# Mutations in a 78-residue minibinder against UPF0235 protein HKL88_03175

Target, UPF0235 protein HKL88_03175 from Bacteroidia bacterium (possibly one domain of it): MLVIFVKVKPGASHNELHVESPNMLSVKIKAKPVDGQANRYLVDYLAEKLNISRSKITIQKGASSRMKRIALGMVQSEWDEILKKISA

Starting minibinder, the first reference: HNPADDYTIEELREIIRALRARMAELERQVMAYARMFLADPGERTPANMAEFYRLAALYFYADELKEYYKRLLAELQQ

The two are predicted to dock like this:
Amino acid sequence: MLVIFVKVKPGASHNELHVESPNMLSVKIKAKPVDGQANRYLVDYLAEKLNISRSKITIQKGASSRMKRIALGMVQSEWDEILKKISA
Amino acid sequence: HNPADDYTIEELREIIRALRARMAELERQVMAYARMFLADPGERTPANMAEFYRLAALYFYADELKEYYKRLLAELQQ
């Protein structure tokens, strides 16, 4: 199980993802900053963008905060491949 | 014993405000490390990575405390 950090800006005009470092993503989402809906929308967006099942994405800490600690149900080599694809 | 009864509403609001301020400061520091790592991968030394993870851990610890005190505040406001 791999841990990454995600800084989230809700209520954006479009969804957007940037790699800040191999273990830090910056994400803009269109969902409003209503806690439960924004978190579900974030997980859906990440699953789509990273091309992985939602079940592999768990918000471990920071559910009510802009920065989140997220567990990915994968190994480092799988993550490295994903990073290459989304950074291209 | 209800831990919320150890505090006033005003005291809880002050604690929460202070924790939010600390979290904002920690977030800025974490993001500064992340952007430094992107701009110069050679700065991803073991020491800098350890500091990055330490600051992130402090952020989430403060967040857990903030959420705890928010629950106490909600109990007093019922």
């Amino acid at each position: 199980m791999l841990v990454i950090f995600v800084k989230v800006k809700p209520g954006a005009s479009h969804n957007e993802l940037h790699v800040e470092s191999p273990n830090m993503l910056s994400v803009k989402i269109k969902a409003k900053p209503v806690d439960g809906q924004a978190n579900r929308y974030l997980v859906d967006y990440l699953a789509e963008k990273l091309n992985i099942s939602r079940s592999k994405i768990t918000i471990q800490k920071g559910a009510s905060s802009r920065m989140k600690r997220i567990a990915l149900g994968m190994v480092q080599s799988e993550w490295d491949e994903i990073l290459k694809k989304i950074s291209a | 014993h209800n831990p919320a009864d150890d505090y006033t509403i005003e005291e809880l609001r002050e604690i929460i405000r202070a924790l939010r301020a600390r979290m904002a400061e920690l977030e800025r520091q974490v993001m500064a490390y992340a952007r430094m790592f992107l701009a110069d991968p050679g700065e991803r030394t073991p020491a800098n990575m350890a500091e990055f993870y330490r600051l992130a851990a402090l952020y989430f610890y403060a967040d857990e405390l903030k959420e705890y005190y928010k629950r106490l505040l909600a109990e007093l406001q019922q």

The site on the target combines strand residues (F5, K7, E20, S21, M24, S26, K61, M67, K68 and R69) with loop residues (N23, G62, S64, S65 and R66). It therefore offers hydrophobic side chains, chiefly F5, M24 and M67, amid many positive charges, with E20 as its one acidic residue. The binder meets it with two helices joined by a loop. In the starting model, binder E27 lay between target K7 and R66, while binder F60 covered a broad patch around F5 and M67.

Structures and outcomes alike are a prediction model's reading of the interface; nothing here was measured in a laboratory. Each step altered the reference, meaning the best design up to that point.

## 1. Positions 27, 44 and 63

Three mutations were combined: E to L at position 27, R to L at position 44, and D to A at position 63. In the first helix, E27 packed against target K7 and formed salt bridges with K7 and R66. R44, in the loop, packed against P22, and D63, in the second helix, hydrogen-bonded to S65.

The combination was computed to be strongly unfavorable, and the reference stayed as it was. The model gave no trustworthy placement of the variant, so there were no new contacts to interpret. Losing the negative charge of E27 beside two basic residues is a plausible contributor, but the three mutations were not separated.

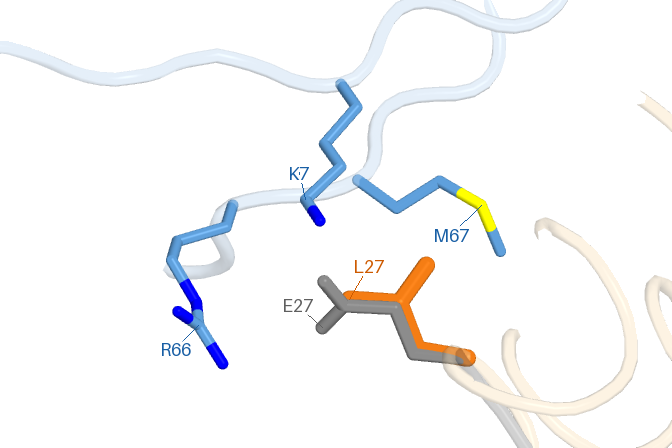
E to L at position 27, with the old side chain in gray, the new one in orange and target residues K7, R66 and M67 in blue; the variant is laid onto the earlier design's pose. In every panel, a dashed line is a polar contact in that particular model; the text follows the consensus of the predictions, so the two can differ.

## 2. Position 60

The mutation was F to W at position 60, in the second helix. F60 packed against target F5, K61, G62, M67, K68 and R69, the widest set of contacts made by any binder residue.

The modelled interaction got weaker, and the reference was kept. W60 still packed against F5, K61, M67, K68 and R69, and it added a hydrogen bond to the backbone of M67, but its contact with G62 was gone. The larger ring system may simply fit this patch less well than phenylalanine.

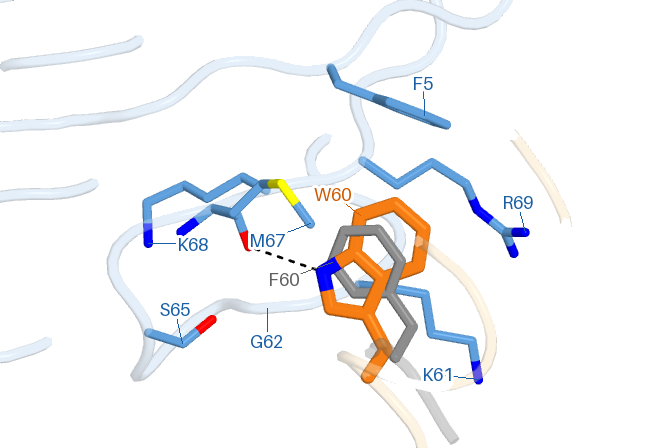
F to W at position 60, shown with target residues F5, K61, G62, S65, M67, K68 and R69.

## 3. Position 53

Here Y was changed to W at position 53, in the second helix, where Y53 packed against target F5.

The result was computed to be neutral, about level with the reference, which was not replaced. W53 kept the contact with F5 and also reached V3. One aromatic residue had replaced another beside F5, which probably explains why so little changed.

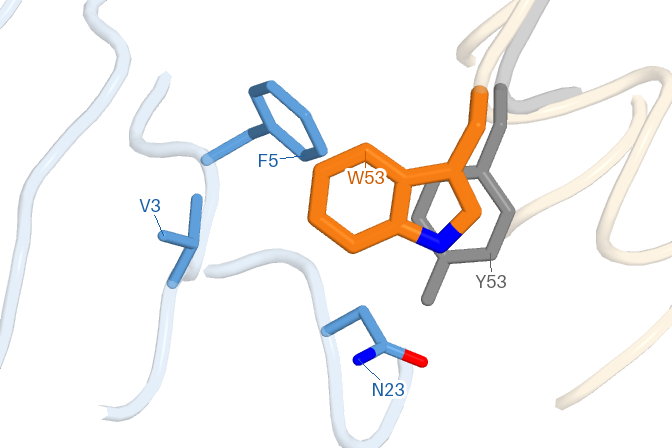
Y to W at position 53, shown with target residues V3, F5 and N23.

## 4. Position 44

The mutation was R to L at position 44, in the loop, made this time on its own. R44 packed against target P22 and had no acidic partner on the target.

This was computed to be favorable, and the variant became the new reference. L44 touched P22 only lightly, while A34 in the first helix now packed against E20 as well. These contacts do not account for the gain. The result does suggest that the leucine at 44 was not what spoiled step 1.

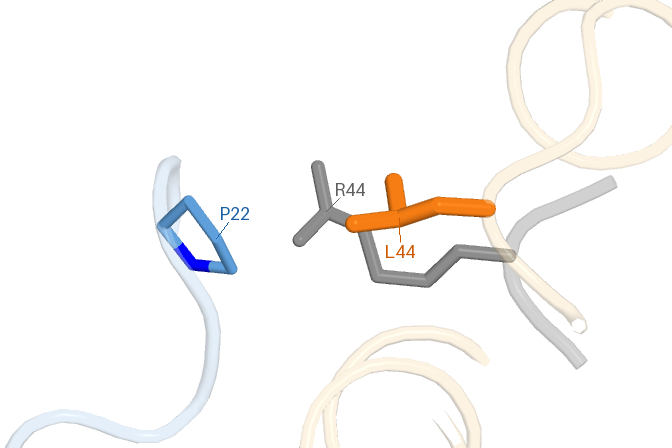
R to L at position 44, shown with target residue P22.

## 5. Positions 23 and 52

Two mutations were made together: M to L at position 23 and F to I at position 52. M23, in the first helix, made only slight contact with target S65. F52, in the second, packed against F5, N23 and M24.

The pair was computed to be strongly unfavorable, leaving the reference in place. Neither new side chain held a steady contact with the target, and Y59 no longer packed against S65. E27 now packed against M67, and R35 formed a salt bridge with E20 while sitting near the like-charged K7. Loss of the aromatic ring at 52 may have mattered, though the two mutations cannot be told apart.

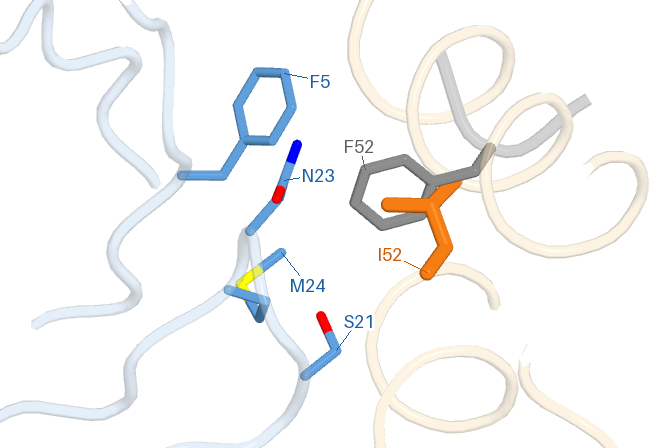
F to I at position 52, shown with target residues F5, S21, N23 and M24.

## 6. Positions 38, 56 and 66

This step joined L to G at position 38, A to I at position 56, and K to R at position 66. L38, in the first helix, packed against target E20. In the second helix, A56 packed against F5, and K66 grazed S64 and S65.

The modelled interaction got much stronger, and the triple variant became the reference. G38 made only light contact with E20 and S21, I56 still packed against F5, and R66 hydrogen-bonded to the backbone of S64. R35 gained a salt bridge with E20, again near K7, whereas A34 lost its contact with E20 and F52 its contact with F5. The new polar contact at 66 may have helped, but the gain belongs to the three mutations jointly.

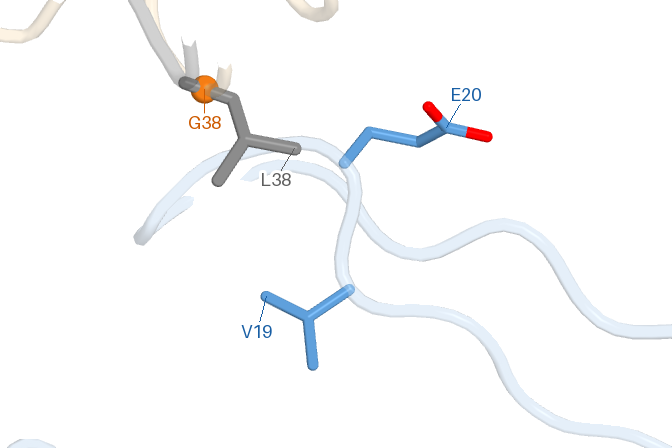
L to G at position 38, shown with target residues V19 and E20.

## 7. Positions 31 and 56

M was changed to H at position 31 and I to Y at position 56. M31, in the first helix, packed against target K7, E20 and M24; I56, in the second, packed against F5.

Together these were computed to be strongly unfavorable, and the reference did not change. H31 kept K7 and M24 but lost E20, while Y56 touched both F5 and M67. F37, L44 and F52 gained contacts with S21, P22 and F5 respectively. Against that, E27 no longer packed against K7, V30 lost M67, and R35 moved away from K7. Histidine is more polar than methionine and may suit this spot less, although the tyrosine could equally be responsible.

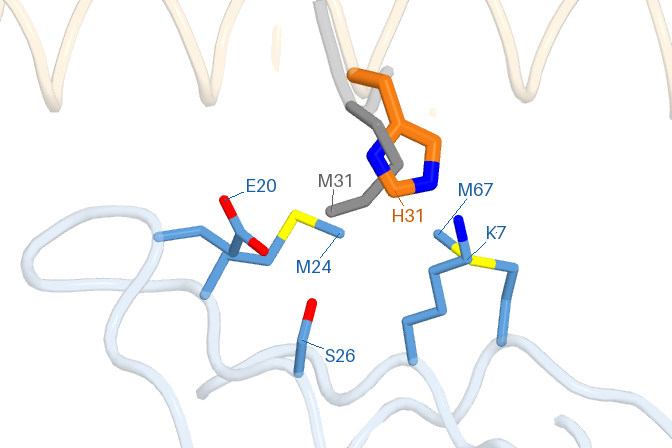
M to H at position 31, shown with target residues K7, E20, M24, S26 and M67.

## 8. Positions 38 and 59

The mutations were G to M at position 38 and Y to H at position 59. G38 lightly touched target E20 and S21. Y59, in the second helix, packed against S65 and M67 and hydrogen-bonded to the backbone of M67.

The modelled interaction became much weaker, so the reference was retained. M38 brushed V19, E20 and S21, and H59 kept only its packing against M67. A34 regained contact with E20, but R66 lost its hydrogen bond to the backbone of S64, and R35 was no longer near K7. The contacts lost at 59 offer a likely reason, with the share due to M38 unknown.

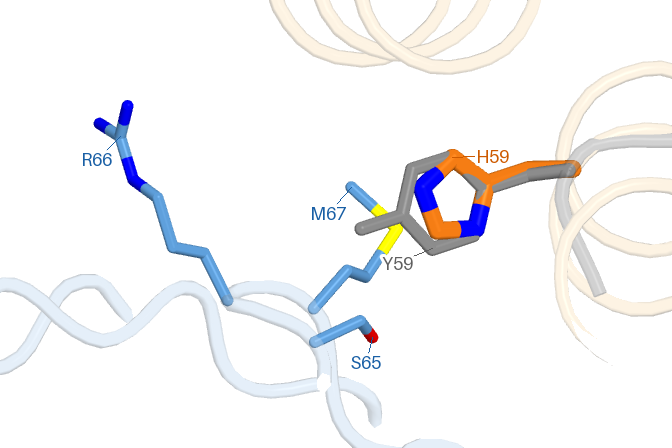
Y to H at position 59, shown with target residues S65, R66 and M67.

## 9. Position 34

A single mutation, A to R at position 34, was made in the first helix, where A34 packed against target M24.

It was computed to be strongly unfavorable, and the reference remained. R34 packed against E20 and formed a salt bridge with it, but contact with M24 was lost. R35 gave up its own salt bridge with E20 and its position near K7, while F37 now packed against S21. One arginine seems to have taken over the other's acidic partner, at the cost of a hydrophobic contact.

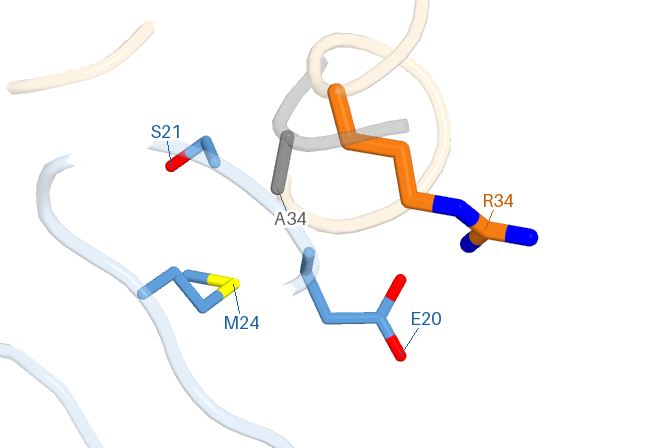
A to R at position 34, shown with target residues E20, S21 and M24.

## 10. Positions 27, 34 and 60

Three mutations were introduced at once: E to K at position 27, A to F at position 34, and F to Q at position 60. E27 packed against target K7 and bridged K7 and R66, A34 packed against M24, and F60 covered F5, K61, G62, M67, K68 and R69.

The set was computed to be strongly unfavorable; the reference held. No reliable pose emerged, so the new contacts are unknown. A lysine at 27 would place positive charge near K7 and R66, a plausible problem, but the result cannot be assigned to any one mutation.

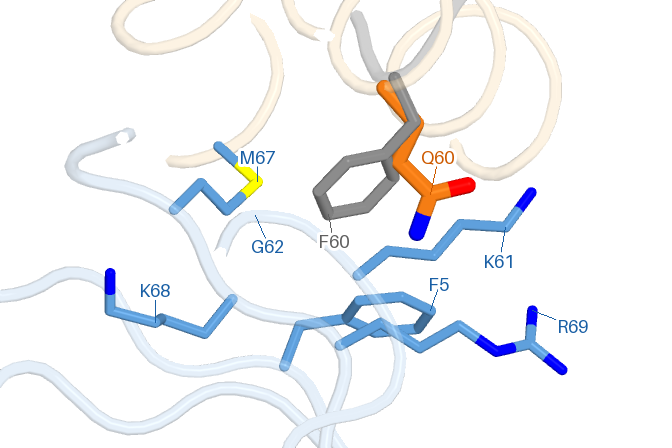
F to Q at position 60, shown with target residues F5, K61, G62, M67, K68 and R69; the variant is laid onto the earlier design's pose.

## 11. Position 60

F was changed to G at position 60, with nothing else altered. The phenylalanine still packed against target F5, K61, G62, M67, K68 and R69.

The modelled interaction got much weaker, and the reference was unchanged. G60 only grazed S64. V30, F52 and D63 picked up contacts with M24, F5 and S64, but the salt bridges from E27 to R66 and from R35 to E20 disappeared, and R35 no longer lay near K7. Glycine has no side chain with which to replace the ring's broad contact, the likeliest reason for the loss.

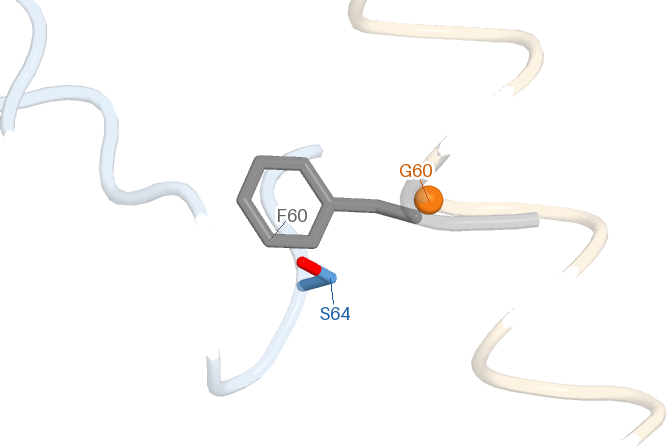
F to G at position 60, shown with target residue S64; the old binder is laid onto the new pose.

## 12. Positions 31, 37 and 60

This combination comprised M to A at position 31, F to W at position 37, and F to V at position 60. M31 packed against target K7, E20 and M24, F37 in the first helix lightly touched S21, and F60 spanned its usual patch from F5 to R69.

It was computed to be strongly unfavorable, and the reference was carried on. The model could not place the variant with confidence. Alanine and valine are smaller than the residues they replaced, so lost hydrophobic contact is a reasonable suspicion, but the three effects remain entangled.

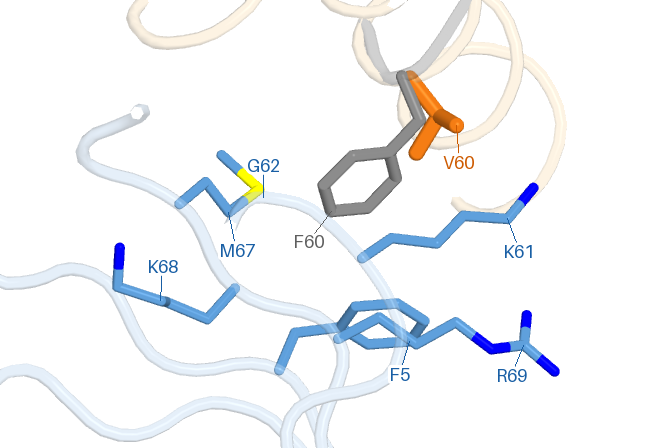
F to V at position 60, shown with target residues F5, K61, G62, M67, K68 and R69; the variant is laid onto the earlier design's pose.

## 13. Positions 27 and 53

E was changed to R at position 27 and Y to I at position 53. E27 packed against target K7 and bridged K7 and R66. Y53 packed against F5 and, in this reference, also hydrogen-bonded to N23.

The pair was computed to be strongly unfavorable, and the reference stood. Again there was no dependable pose to read. Reversing the charge at 27, beside two basic residues, is the more obvious liability, though isoleucine at 53 was not tested separately.

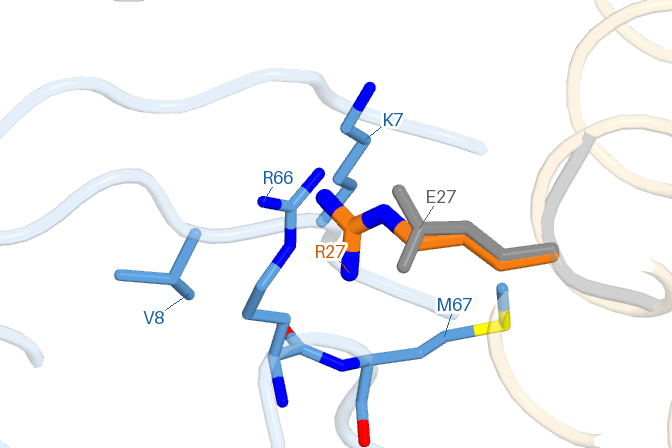
E to R at position 27, shown with target residues K7, V8, R66 and M67; the variant is laid onto the earlier design's pose.

## 14. Position 53

The mutation was Y to L at position 53, alone. Y53 packed against target F5 and hydrogen-bonded to N23.

The modelled interaction was essentially unchanged, and the reference was not replaced. L53 still packed against F5 but lost the hydrogen bond to N23. Hydrophobic contact with F5 may be enough at this position.

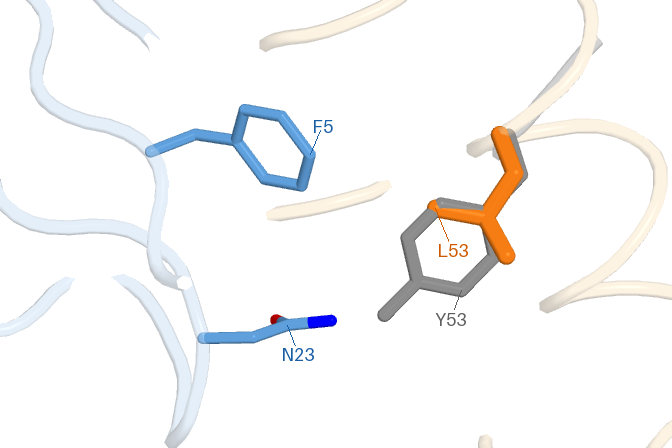
Y to L at position 53, shown with target residues F5 and N23.

## 15. Position 23

M was changed to A at position 23, in the first helix, where M23 made slight contact with target S65.

This was computed to be unfavorable, and the reference was kept. A23 had no steady contact with the target. Y59 exchanged its packing against S65 for a hydrogen bond to that residue, and R66 lost its hydrogen bond to the backbone of S64. The shorter side chain may have disturbed these neighboring contacts.

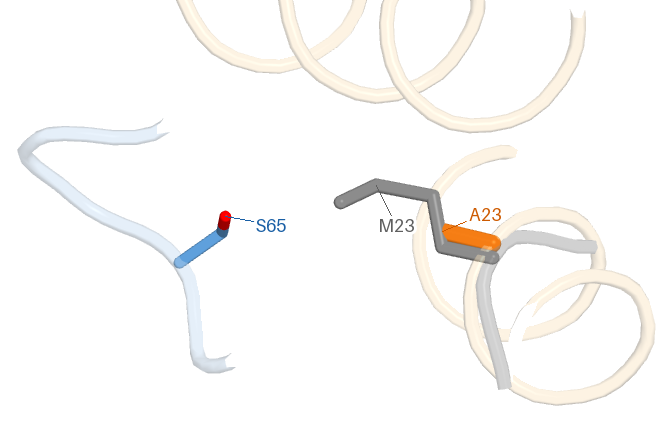
M to A at position 23, shown with target residue S65.

## 16. Position 37

The mutation was F to W at position 37, in the first helix. F37 just touched target S21.

The prediction barely moved, and the reference was left as it was. W37 packed more fully against S21. Extra contact with a small polar residue apparently added little.

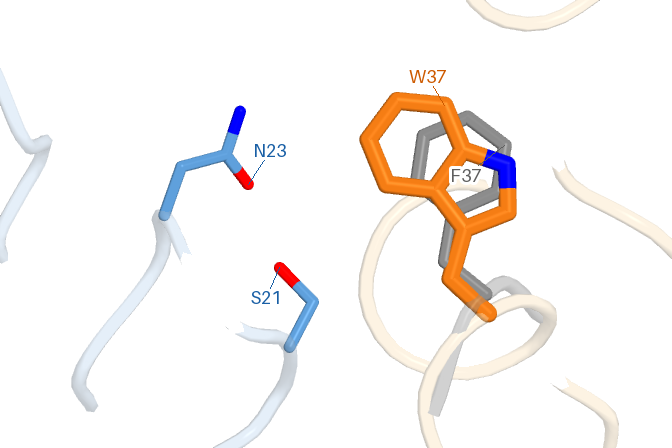
F to W at position 37, shown with target residues S21 and N23.

## 17. Positions 25 and 52

Two mutations were paired: E to V at position 25 and F to Y at position 52. E25, in the first helix, had no steady contact with the target. F52, in the second, packed against N23 and M24.

The pair was computed to be favorable and became the new reference. V25 still did not contact the target. Y52 packed against N23 and hydrogen-bonded to it, but lost M24, while E27 now packed against R66. The added hydrogen bond is a plausible reason, though a contribution from V25 cannot be excluded.

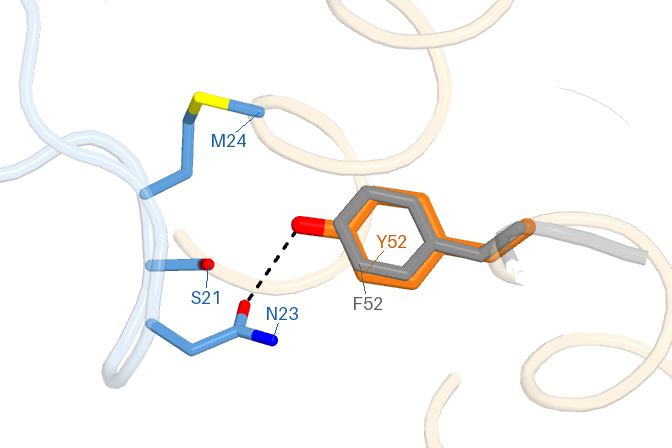
F to Y at position 52, shown with target residues S21, N23 and M24.

## 18. Positions 34, 53 and 60

The mutations were A to L at position 34, Y to K at position 53, and F to W at position 60. A34 packed against target M24, Y53 packed against F5 and hydrogen-bonded to N23, and F60 covered F5, K61, G62, M67, K68 and R69.

Together they were computed to be strongly unfavorable, and the reference survived. No confident placement was obtained. Tryptophan at 60 had already weakened the prediction alone in step 2, but the larger loss here cannot be divided among the three.

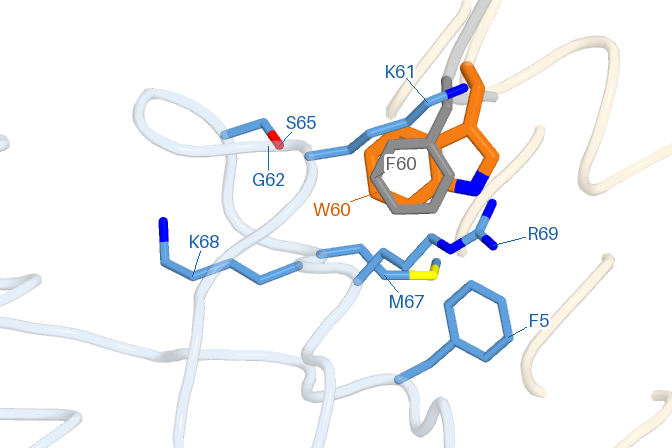
F to W at position 60, shown with target residues F5, K61, G62, S65, M67, K68 and R69.

## The best design

The best design overall was the variant from step 17, computed to be far more favorable than the start. It carried V25, G38, L44, Y52, I56 and R66.

Final minibinder: HNPADDYTIEELREIIRALRARMAVLERQVMAYARMFGADPGELTPANMAEYYRLIALYFYADELREYYKRLLAELQQ

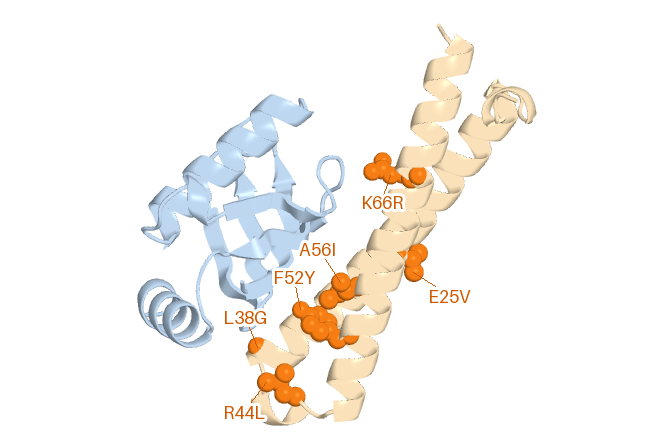
The whole final complex, with the target in pale blue, the binder in pale orange and the side chains that differ from the start as orange spheres.

## What this target wants from a binder

The clearest lesson concerns position 60, where the predictions favor phenylalanine against the patch formed by F5, K61, G62, M67, K68 and R69. Tryptophan was worse and glycine much worse when tested alone; glutamine and valine failed only in combinations.

Position 34 favors a small residue beside M24. Arginine was strongly unfavorable alone, while phenylalanine and leucine appeared only in failed combinations. An acidic residue at 27 suits K7 and R66, and every set that replaced it with leucine, lysine or arginine did badly, although none isolated it. The evidence for methionine at 31 and tyrosine at 59 is similarly indirect. Methionine at 23 is better supported, since alanine alone was unfavorable.

Position 53 is more forgiving: tryptophan and leucine both kept contact with F5 at little cost, while isoleucine and lysine remain unresolved. Position 37 accepts phenylalanine or tryptophan. Leucine is favored over arginine at 44. Tyrosine at 52, near N23, and the trio of G38, I56 and R66 came with gains, but only as parts of combinations.

In short, the predictions favor a fitted aromatic residue over the F5 and M67 patch, a negative charge facing K7 and R66, and a small side chain near M24. They advise against removing the ring at 60 or placing arginine at 34, and they urge caution about positive charge at 27. New contacts alone are a poor guide, because several variants gained some and were still predicted to bind less well.